# Designing a minibinder for Peptidase E

The target is Peptidase E from the DPANN group.

Target sequence: MIILTSGLFEVYDKLPLDNVKKVAFIGNAKDKHIDKSGLEKYRKFFKDKGFEVEDIDLRKYKKRILFKKLSASDLIYVAGGNCFVLLEEMRKSGFDKIIRKLLDDGVIYLGQSAGSSVMGSSIEPLQLMDSKPDVTSLKNFDGLGFVDFVFVPHYKSEKYAEKVKNVRKKYSNKHKLEFFTDSEGLIIDNNSIKKIK

Starting binder: RTDEGLPLSGEQKEEFRRLDRRLNELIALHAATPQEGKIAVRLQLRKVIAAFTGLFLDAGVAEAEADEWDAYFESIMDELRAQ

Computed backbone of the complex, before any changes:
Amino acid sequence: MIILTSGLFEVYDKLPLDNVKKVAFIGNAKDKHIDKSGLEKYRKFFKDKGFEVEDIDLRKYKKRILFKKLSASDLIYVAGGNCFVLLEEMRKSGFDKIIRKLLDDGVIYLGQSAGSSVMGSSIEPLQLMDSKPDVTSLKNFDGLGFVDFVFVPHYKSEKYAEKVKNVRKKYSNKHKLEFFTDSEGLIIDNNSIKKIK
Amino acid sequence: RTDEGLPLSGEQKEEFRRLDRRLNELIALHAATPQEGKIAVRLQLRKVIAAFTGLFLDAGVAEAEADEWDAYFESIMDELRAQ
């Protein structure tokens, strides 16, 4: 099961997490952020809900050890931040090569904002919303491709209104774009795609 | 596969045998389970494999030996995913 969200708190009560006990918490989208207080807010949220939370830093593990740690969890939460920073670490760690096996073994993926966008077809259009690093090991901006579109978060947000407008204007002819408000998301199961509204 | 050569205590050998028995039960259950239910069985297999990993860490199993066990478990899971 794959769950893609723009805002987490706004949709949480609609998420099918009844059988989840252990959460792997991946905050690497914020590796370049000076202020990480937003990351602590989400970590505290899962702990306050009664989950066992393990922080998984993608920079610390080789692919095999990363697979072993993630396979012990019920849910992989991937926090928001910079989607270019996140995708780079996903490729460096080999997360992109192991996630399909984890999903096939019944581990749930829950992305928020950048954590959702990396699961789409491309993050190229999101360079108008997130600062692309001047130096990166990314050979391309292809997402992990679990959906055939670009996941554009924060639709109708006042903070992001101009950036989202520019994404639509510049990239609508090059990419299939899907726009999600913080109250919207997707639940992708082998049997269906369900919209959260 | 057996616990031969692993630095397990008597209690840890009992836990190993319990986990091995559970592993074989779940492999058999996976084969007997319809396709739509197989993912749930694989999730339980992942939890048993994680318990083996914890046991080996507690016993001080060498990294090279633990890596061989990880490869063994992954070969089982690859076969089950192909069913």

All structures and binding outcomes here are computer predictions, not measurements.

## Trial 1: Arg81Lys

The binder's Arg81, on helix 3, salt-bridges to the target's Asp105 and packs against Lys101 despite their like charges. Is the target predicted to be bound less tightly after Arg81Lys?

Yes, far less tightly, and the starting design remains the baseline. No reliable pose emerges. Lysine keeps the charge, so arginine's reach or broad guanidinium group probably matters.

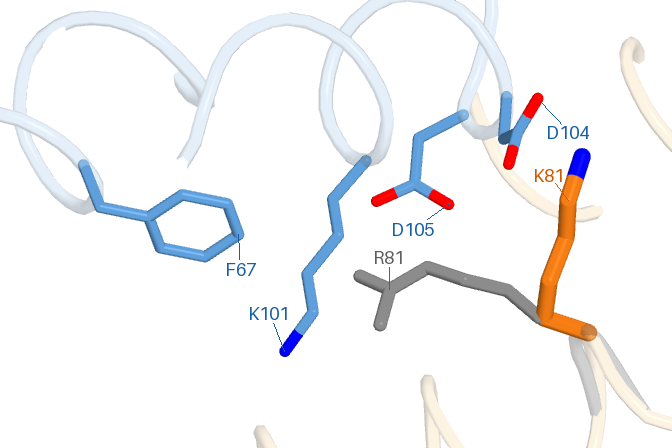
Arg81Lys overlaid near the target's Lys101 and Asp105, with the old side chain gray, the new one orange and target residues blue. Throughout, dashed lines are the polar contacts of just the one model drawn; a bond that most other predictions lack is treated as absent in the text.

## Trial 2: Leu43Gln

The binder's Leu43, on helix 2, makes a backbone-to-backbone hydrogen bond with the target's Asp105. Should Leu43Gln raise affinity, lower it or leave it alone?

Predicted affinity rises, and this becomes the baseline. Gln43 packs against the target's Gly106 and hydrogen-bonds to its backbone, while the binder's Arg42 gains a salt bridge to Asp104. An amide likely suits this polar loop better than leucine's hydrocarbon.

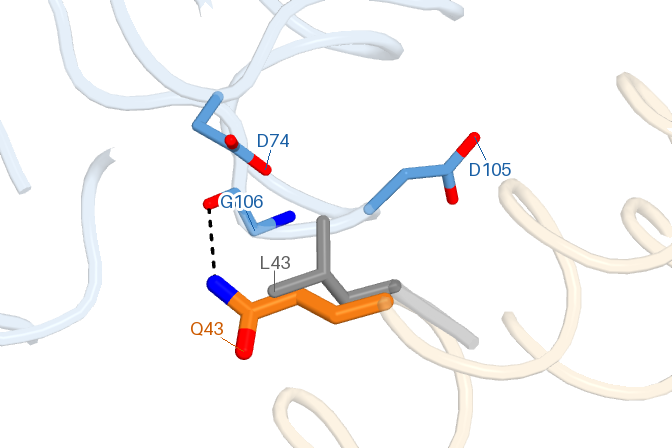
Leu43Gln beside the target's Asp74, Asp105 and Gly106.

## Trial 3: Glu74Tyr and Arg81Glu

In the new baseline, the binder's Glu74 on helix 3 only grazes the target's Phe67, while Arg81 touches Lys101, Asp104 and Asp105. Do Glu74Tyr and Arg81Glu help or harm?

They harm predicted binding severely, leaving no credible pose. Glu81 would face two aspartates with a like charge, a plausible cause, though the tyrosine may contribute.

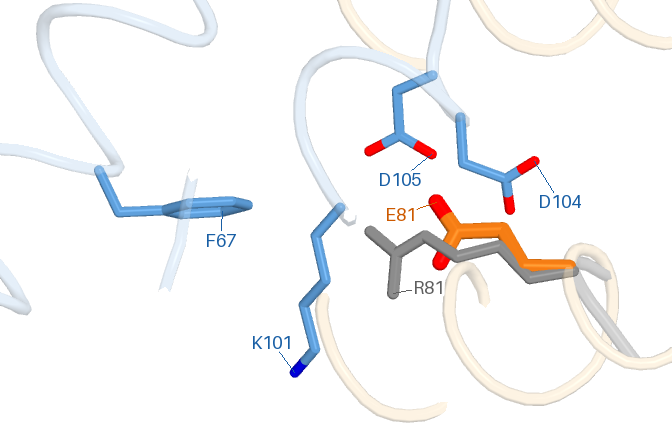
Arg81Glu overlaid near the target's Lys101, Asp104 and Asp105.

## Trial 4: Arg46Asn and Arg81Asp

The binder's Arg46, on helix 2, rests against the target's Ser71 and Asp105, the aspartate that Arg81 pairs with. Are Arg46Asn and Arg81Asp bad news?

Yes, modelled binding suffers. The binder docks differently, with Asp81 hydrogen-bonded to the target's Asn140 and Asn46 lacking a stable partner. Losing two positive charges probably weakens the pull of the original acidic site.

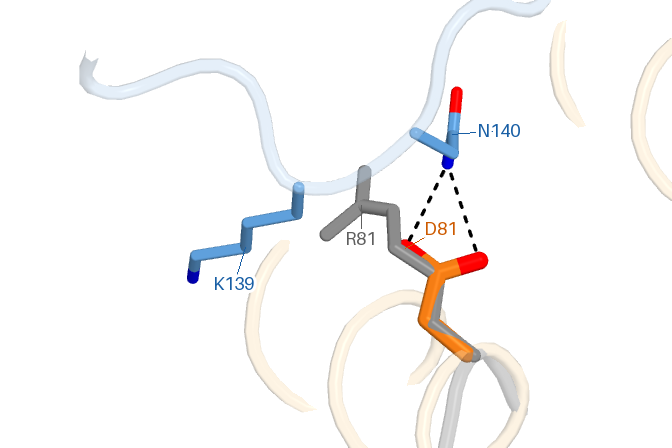
Arg81Asp near the target's Lys139 and Asn140, with the old binder overlaid.

## Trial 5: Ile39Tyr

The binder's Ile39, on helix 2, brushes the target's Asp104, Asp105, Gly106 and Asn190. Does Ile39Tyr favour or disfavour binding?

The prediction strongly disfavours it and offers no dependable pose. A bulky, rigid ring may not fit this polar edge.

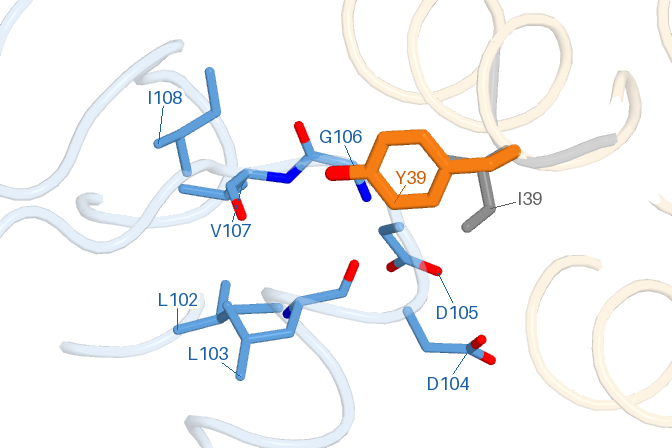
Ile39Tyr overlaid near the target's Asp104, Asp105 and Gly106.

## Trial 6: Arg42Val and Arg81Tyr

The binder's Arg42, on helix 2, salt-bridges to the target's Asp104 and Asp105 and hydrogen-bonds to the Asp104 backbone. Arg81 also pairs with Asp105. Will Arg42Val with Arg81Tyr loosen the grip?

Yes, greatly, in the prediction, and no convincing pose remains. Neither replacement can form a salt bridge, though their separate effects are unknown.

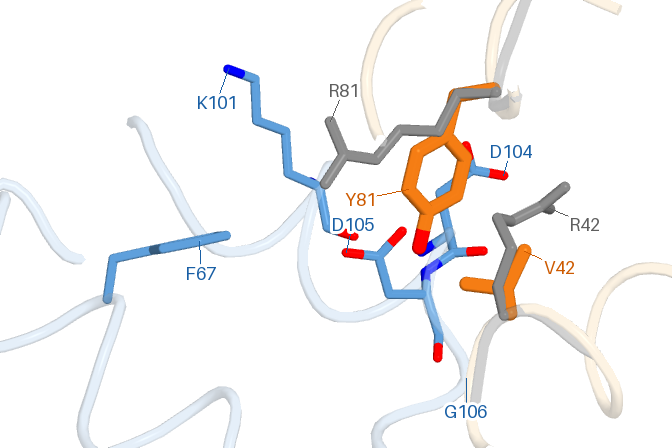
Arg42Val and Arg81Tyr overlaid near the target's Lys101, Asp104 and Asp105.

## Trial 7: Glu74His

The binder's Glu74 has only its faint contact with the target's Phe67. Is Glu74His affinity-enhancing, affinity-reducing or neutral?

It is predicted to reduce affinity. His74 packs against Phe67, and the binder's Arg46 and Met77 gain packing too, but Arg42 loses both salt bridges. The added contacts apparently do not repay that loss.

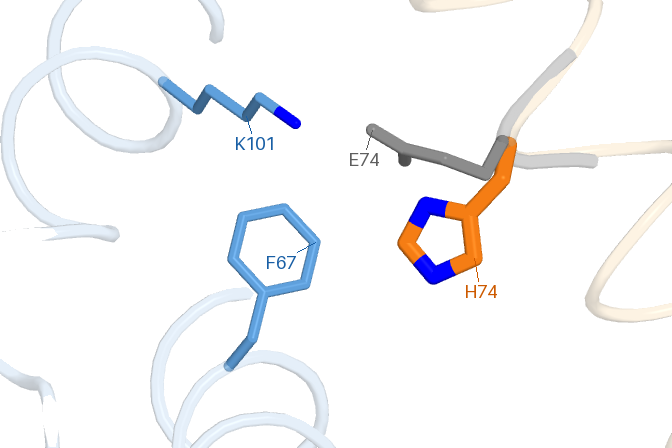
Glu74His beside the target's Phe67 and Lys101.

## Trial 8: Asp67Gln

The binder's Asp67, on helix 3, forms a salt bridge with the target's Arg64. Is Asp67Gln a help or a hindrance?

It hinders computed binding. Gln67 makes no lasting contact, and the binder's Arg42 lets go of Asp104, although Ile39 packs more closely. A neutral amide seems a poor substitute for the charge pair.

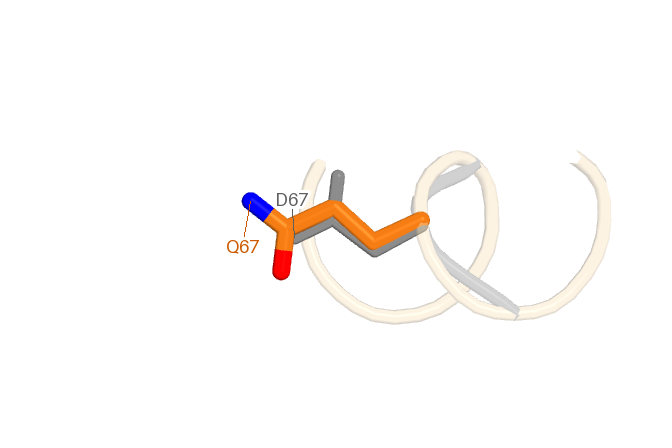
Asp67Gln with the old binder overlaid and no target residue near enough to draw.

## Trial 9: Arg42Gln

The binder's Arg42 holds the target's Asp104 and Asp105. Does Arg42Gln alone spell trouble?

Yes, predicted binding falls sharply, with no trustworthy pose. Glutamine can hydrogen-bond but, like valine earlier, is shorter and uncharged, suggesting that this position needs a long, positive side chain.

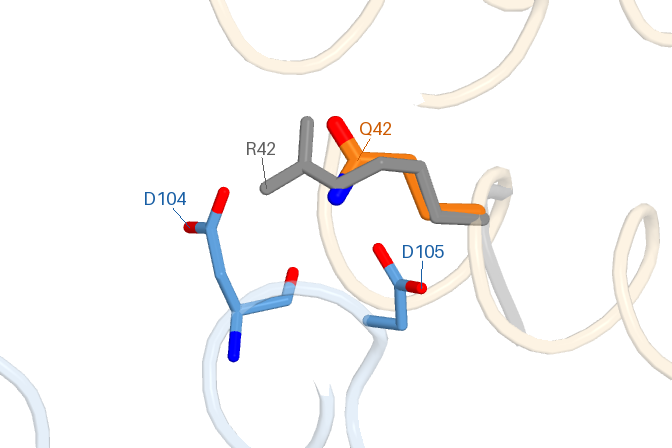
Arg42Gln overlaid near the target's Asp104 and Asp105.

## Trial 10: Arg46Leu

The binder's Arg46 lies against the target's Ser71 and Asp105. Does Arg46Leu work for or against binding?

It works heavily against it in the model. Leu46 packs on Leu102 and Asp105, and new contacts form with the target's Arg64 and Lys68. However, the binder's Arg42 loses its salt bridge to Asp104, and Gln43 its hydrogen bond to Gly106. Hydrophobic packing apparently cannot replace arginine within this polar network.

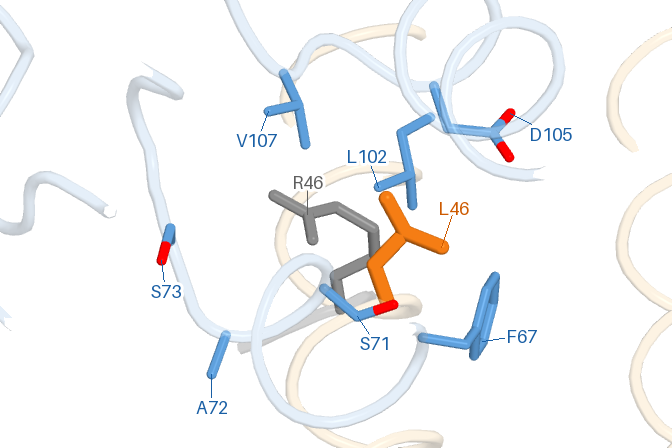
Arg46Leu among the target's Phe67, Ser71, Leu102 and Asp105.

## Trial 11: Arg46Ser

Arg46Ser puts a small polar group where the binder's arginine meets the target's Ser71 and Asp105. Should we expect a weaker hold?

Yes, a much weaker one, and the pose is uncertain. Polarity alone seems insufficient without arginine's length and charge.

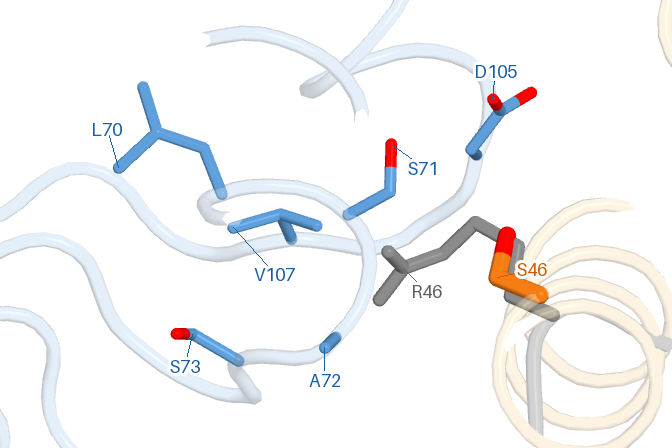
Arg46Ser near the target's Ser71, Ala72 and Asp105.

## Trial 12: Arg81Asn

The binder's Arg81 packs against the target's Lys101 and Asp104 and pairs with Asp105. Does Arg81Asn enhance affinity, reduce it or do neither?

It greatly reduces predicted affinity. The binder adopts another pose, with Asn81 against the target's Asn140. A short, neutral side chain probably cannot anchor helix 3 at Asp105.

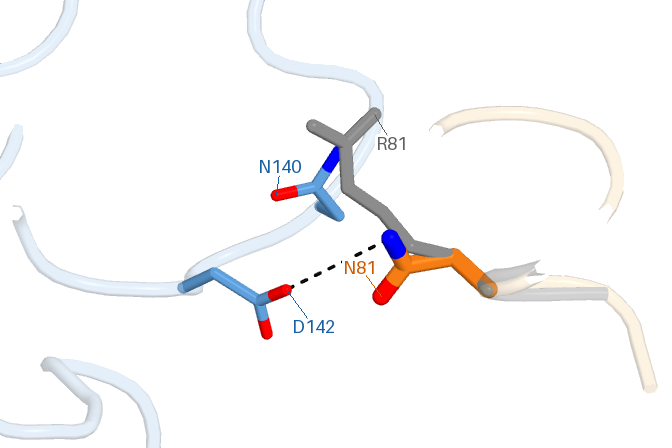
Arg81Asn near the target's Asn140 and Asp142, with the old binder overlaid.

## Trial 13: Arg81Gln

Arg81Gln offers a longer amide in place of the binder's salt bridge to the target's Asp105. Does it help or harm?

It does great harm to predicted binding and yields no reliable pose. One extra carbon apparently cannot stand in for the guanidinium group.

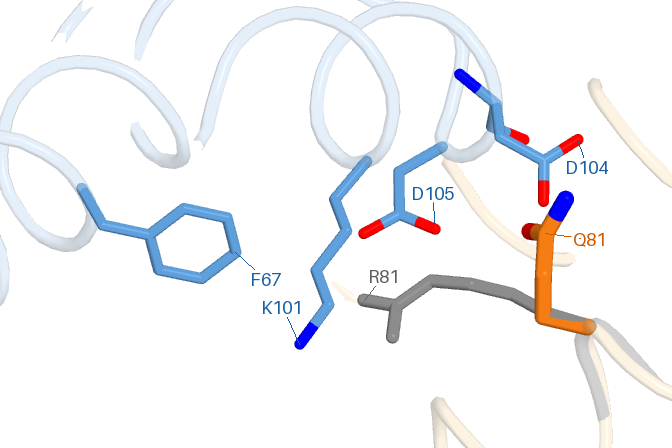
Arg81Gln overlaid near the target's Lys101, Asp104 and Asp105.

## Trial 14: Arg81Lys

Arg81Lys returns, now with Gln43 in the binder and Arg81 still paired to the target's Asp105. Is it bad news in this setting?

Yes, modelled binding drops steeply, again without a credible pose. The position seems to need arginine's shape as well as its charge.

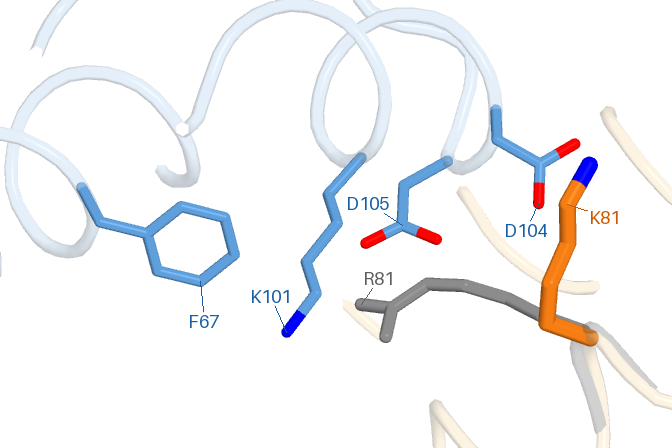
Arg81Lys overlaid near the target's Lys101, Asp104 and Asp105.

## Trial 15: Ile39Lys and Glu68Lys

The binder's Ile39 skims the target's Asp104 to Gly106 stretch and Asn190, while its Glu68, on helix 3, has no stable partner. Do Ile39Lys and Glu68Lys favour or disfavour binding?

They favour it in the prediction, and both join the baseline. Lys39 packs against Asp104 and Gly106 and hydrogen-bonds to Asn190. The binder's Lys68 makes no persistent contact. Gln43 shifts its hydrogen bond from the Gly106 backbone to the target's Asp74, Arg46 and Lys47 gain packing, and Arg42 gives up its salt bridge to Asp104.

Flexible, positive lysine may suit this edge better than isoleucine or tyrosine, but neither substitution is tested alone, so the credit belongs to the pair.

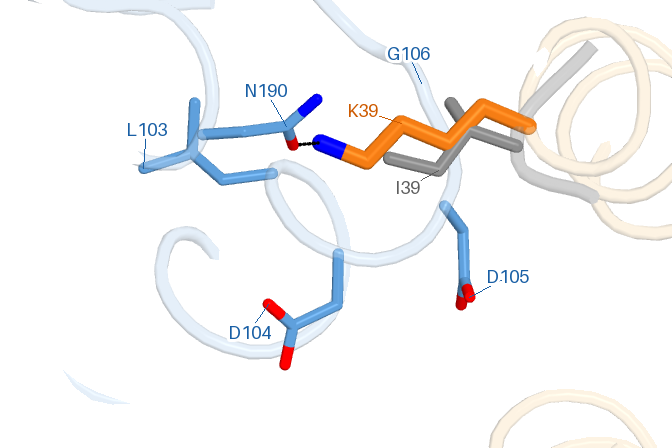
Ile39Lys beside the target's Asp104, Gly106 and Asn190.

## Trial 16: Arg46Asp

The binder's Arg46 now packs against the target's Phe67, Leu102 and Asp105, and salt-bridges to the last. Will Arg46Asp leave the target less tightly bound?

Yes, far less tightly, by the prediction. The pose changes and Asp46 finds no steady partner. It probably repels Asp105 while also lacking arginine's reach.

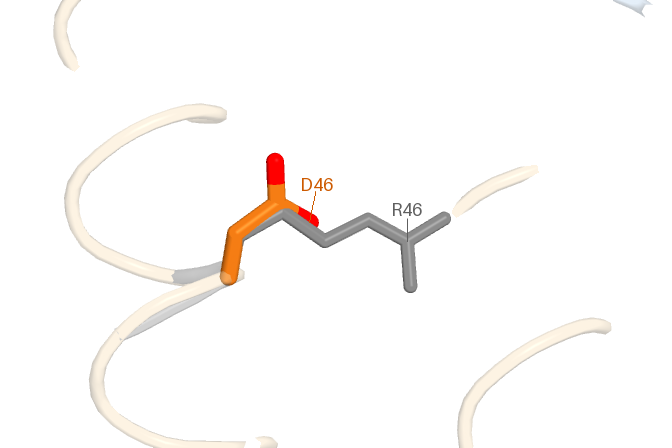
Arg46Asp with the old binder overlaid and no target residue near enough to draw.

## Trial 17: Ala66Leu

The binder's Ala66, on helix 3, only just reaches the target's Arg64. Does Ala66Leu raise affinity, lower it or leave it unchanged?

It raises predicted affinity and is kept. Leu66 packs against Arg64, and the binder's Arg46 regains contact with Ser71. The larger side chain probably covers the hydrocarbon stem of Arg64, leaving its charged tip free for salt bridges.

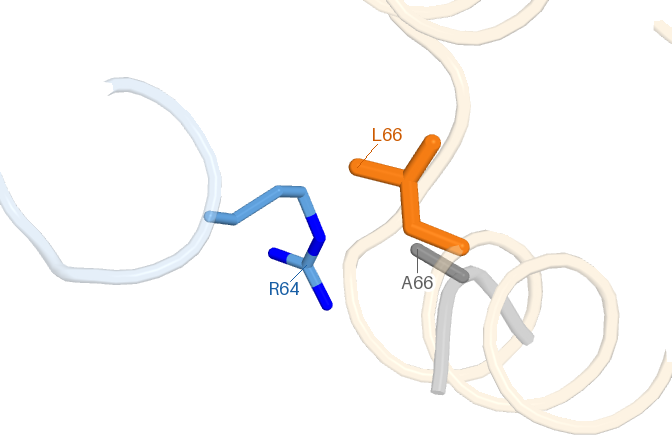
Ala66Leu beside the target's Arg64.

## What this target wants

The best design carries Ile39Lys, Leu43Gln, Ala66Leu and Glu68Lys. It is predicted to bind far better than the start, with a confidently modelled interface.

Final binder: RTDEGLPLSGEQKEEFRRLDRRLNELIALHAATPQEGKKAVRQQLRKVIAAFTGLFLDAGVAEAELDKWDAYFESIMDELRAQ

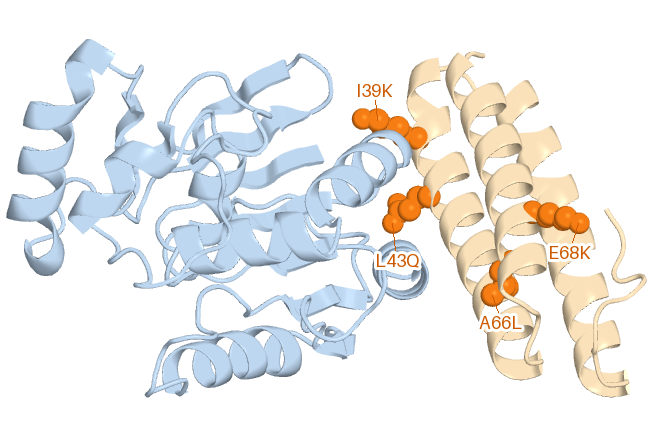
The final complex, with the target pale blue, the binder pale orange and substituted side chains as orange spheres.

The predictions favour arginine at binder positions 42, 46 and 81, all converging on the target's Asp105. Every variant replacing one fares worse, even with lysine at 81.

Around that centre, they favour long polar side chains: Gln43 by the target's Asp74 and Gly106, and Lys39 by Asn190, the latter tested only alongside Glu68Lys. The binder's Lys47 also pairs with Asp74.

On helix 3, the models favour acids facing the target's basic residues. The binder's Glu63, Asp67 and Asp70 surround Arg64, with Leu66 adding hydrophobic packing, while Glu74 pairs with Lys101. Of these acids, only Asp67 and Glu74 are tested.

The predictions argue against tyrosine at 39, against neutralising Asp67 or Glu74, and against trading the charge pairs around the target's Asp105 for extra packing.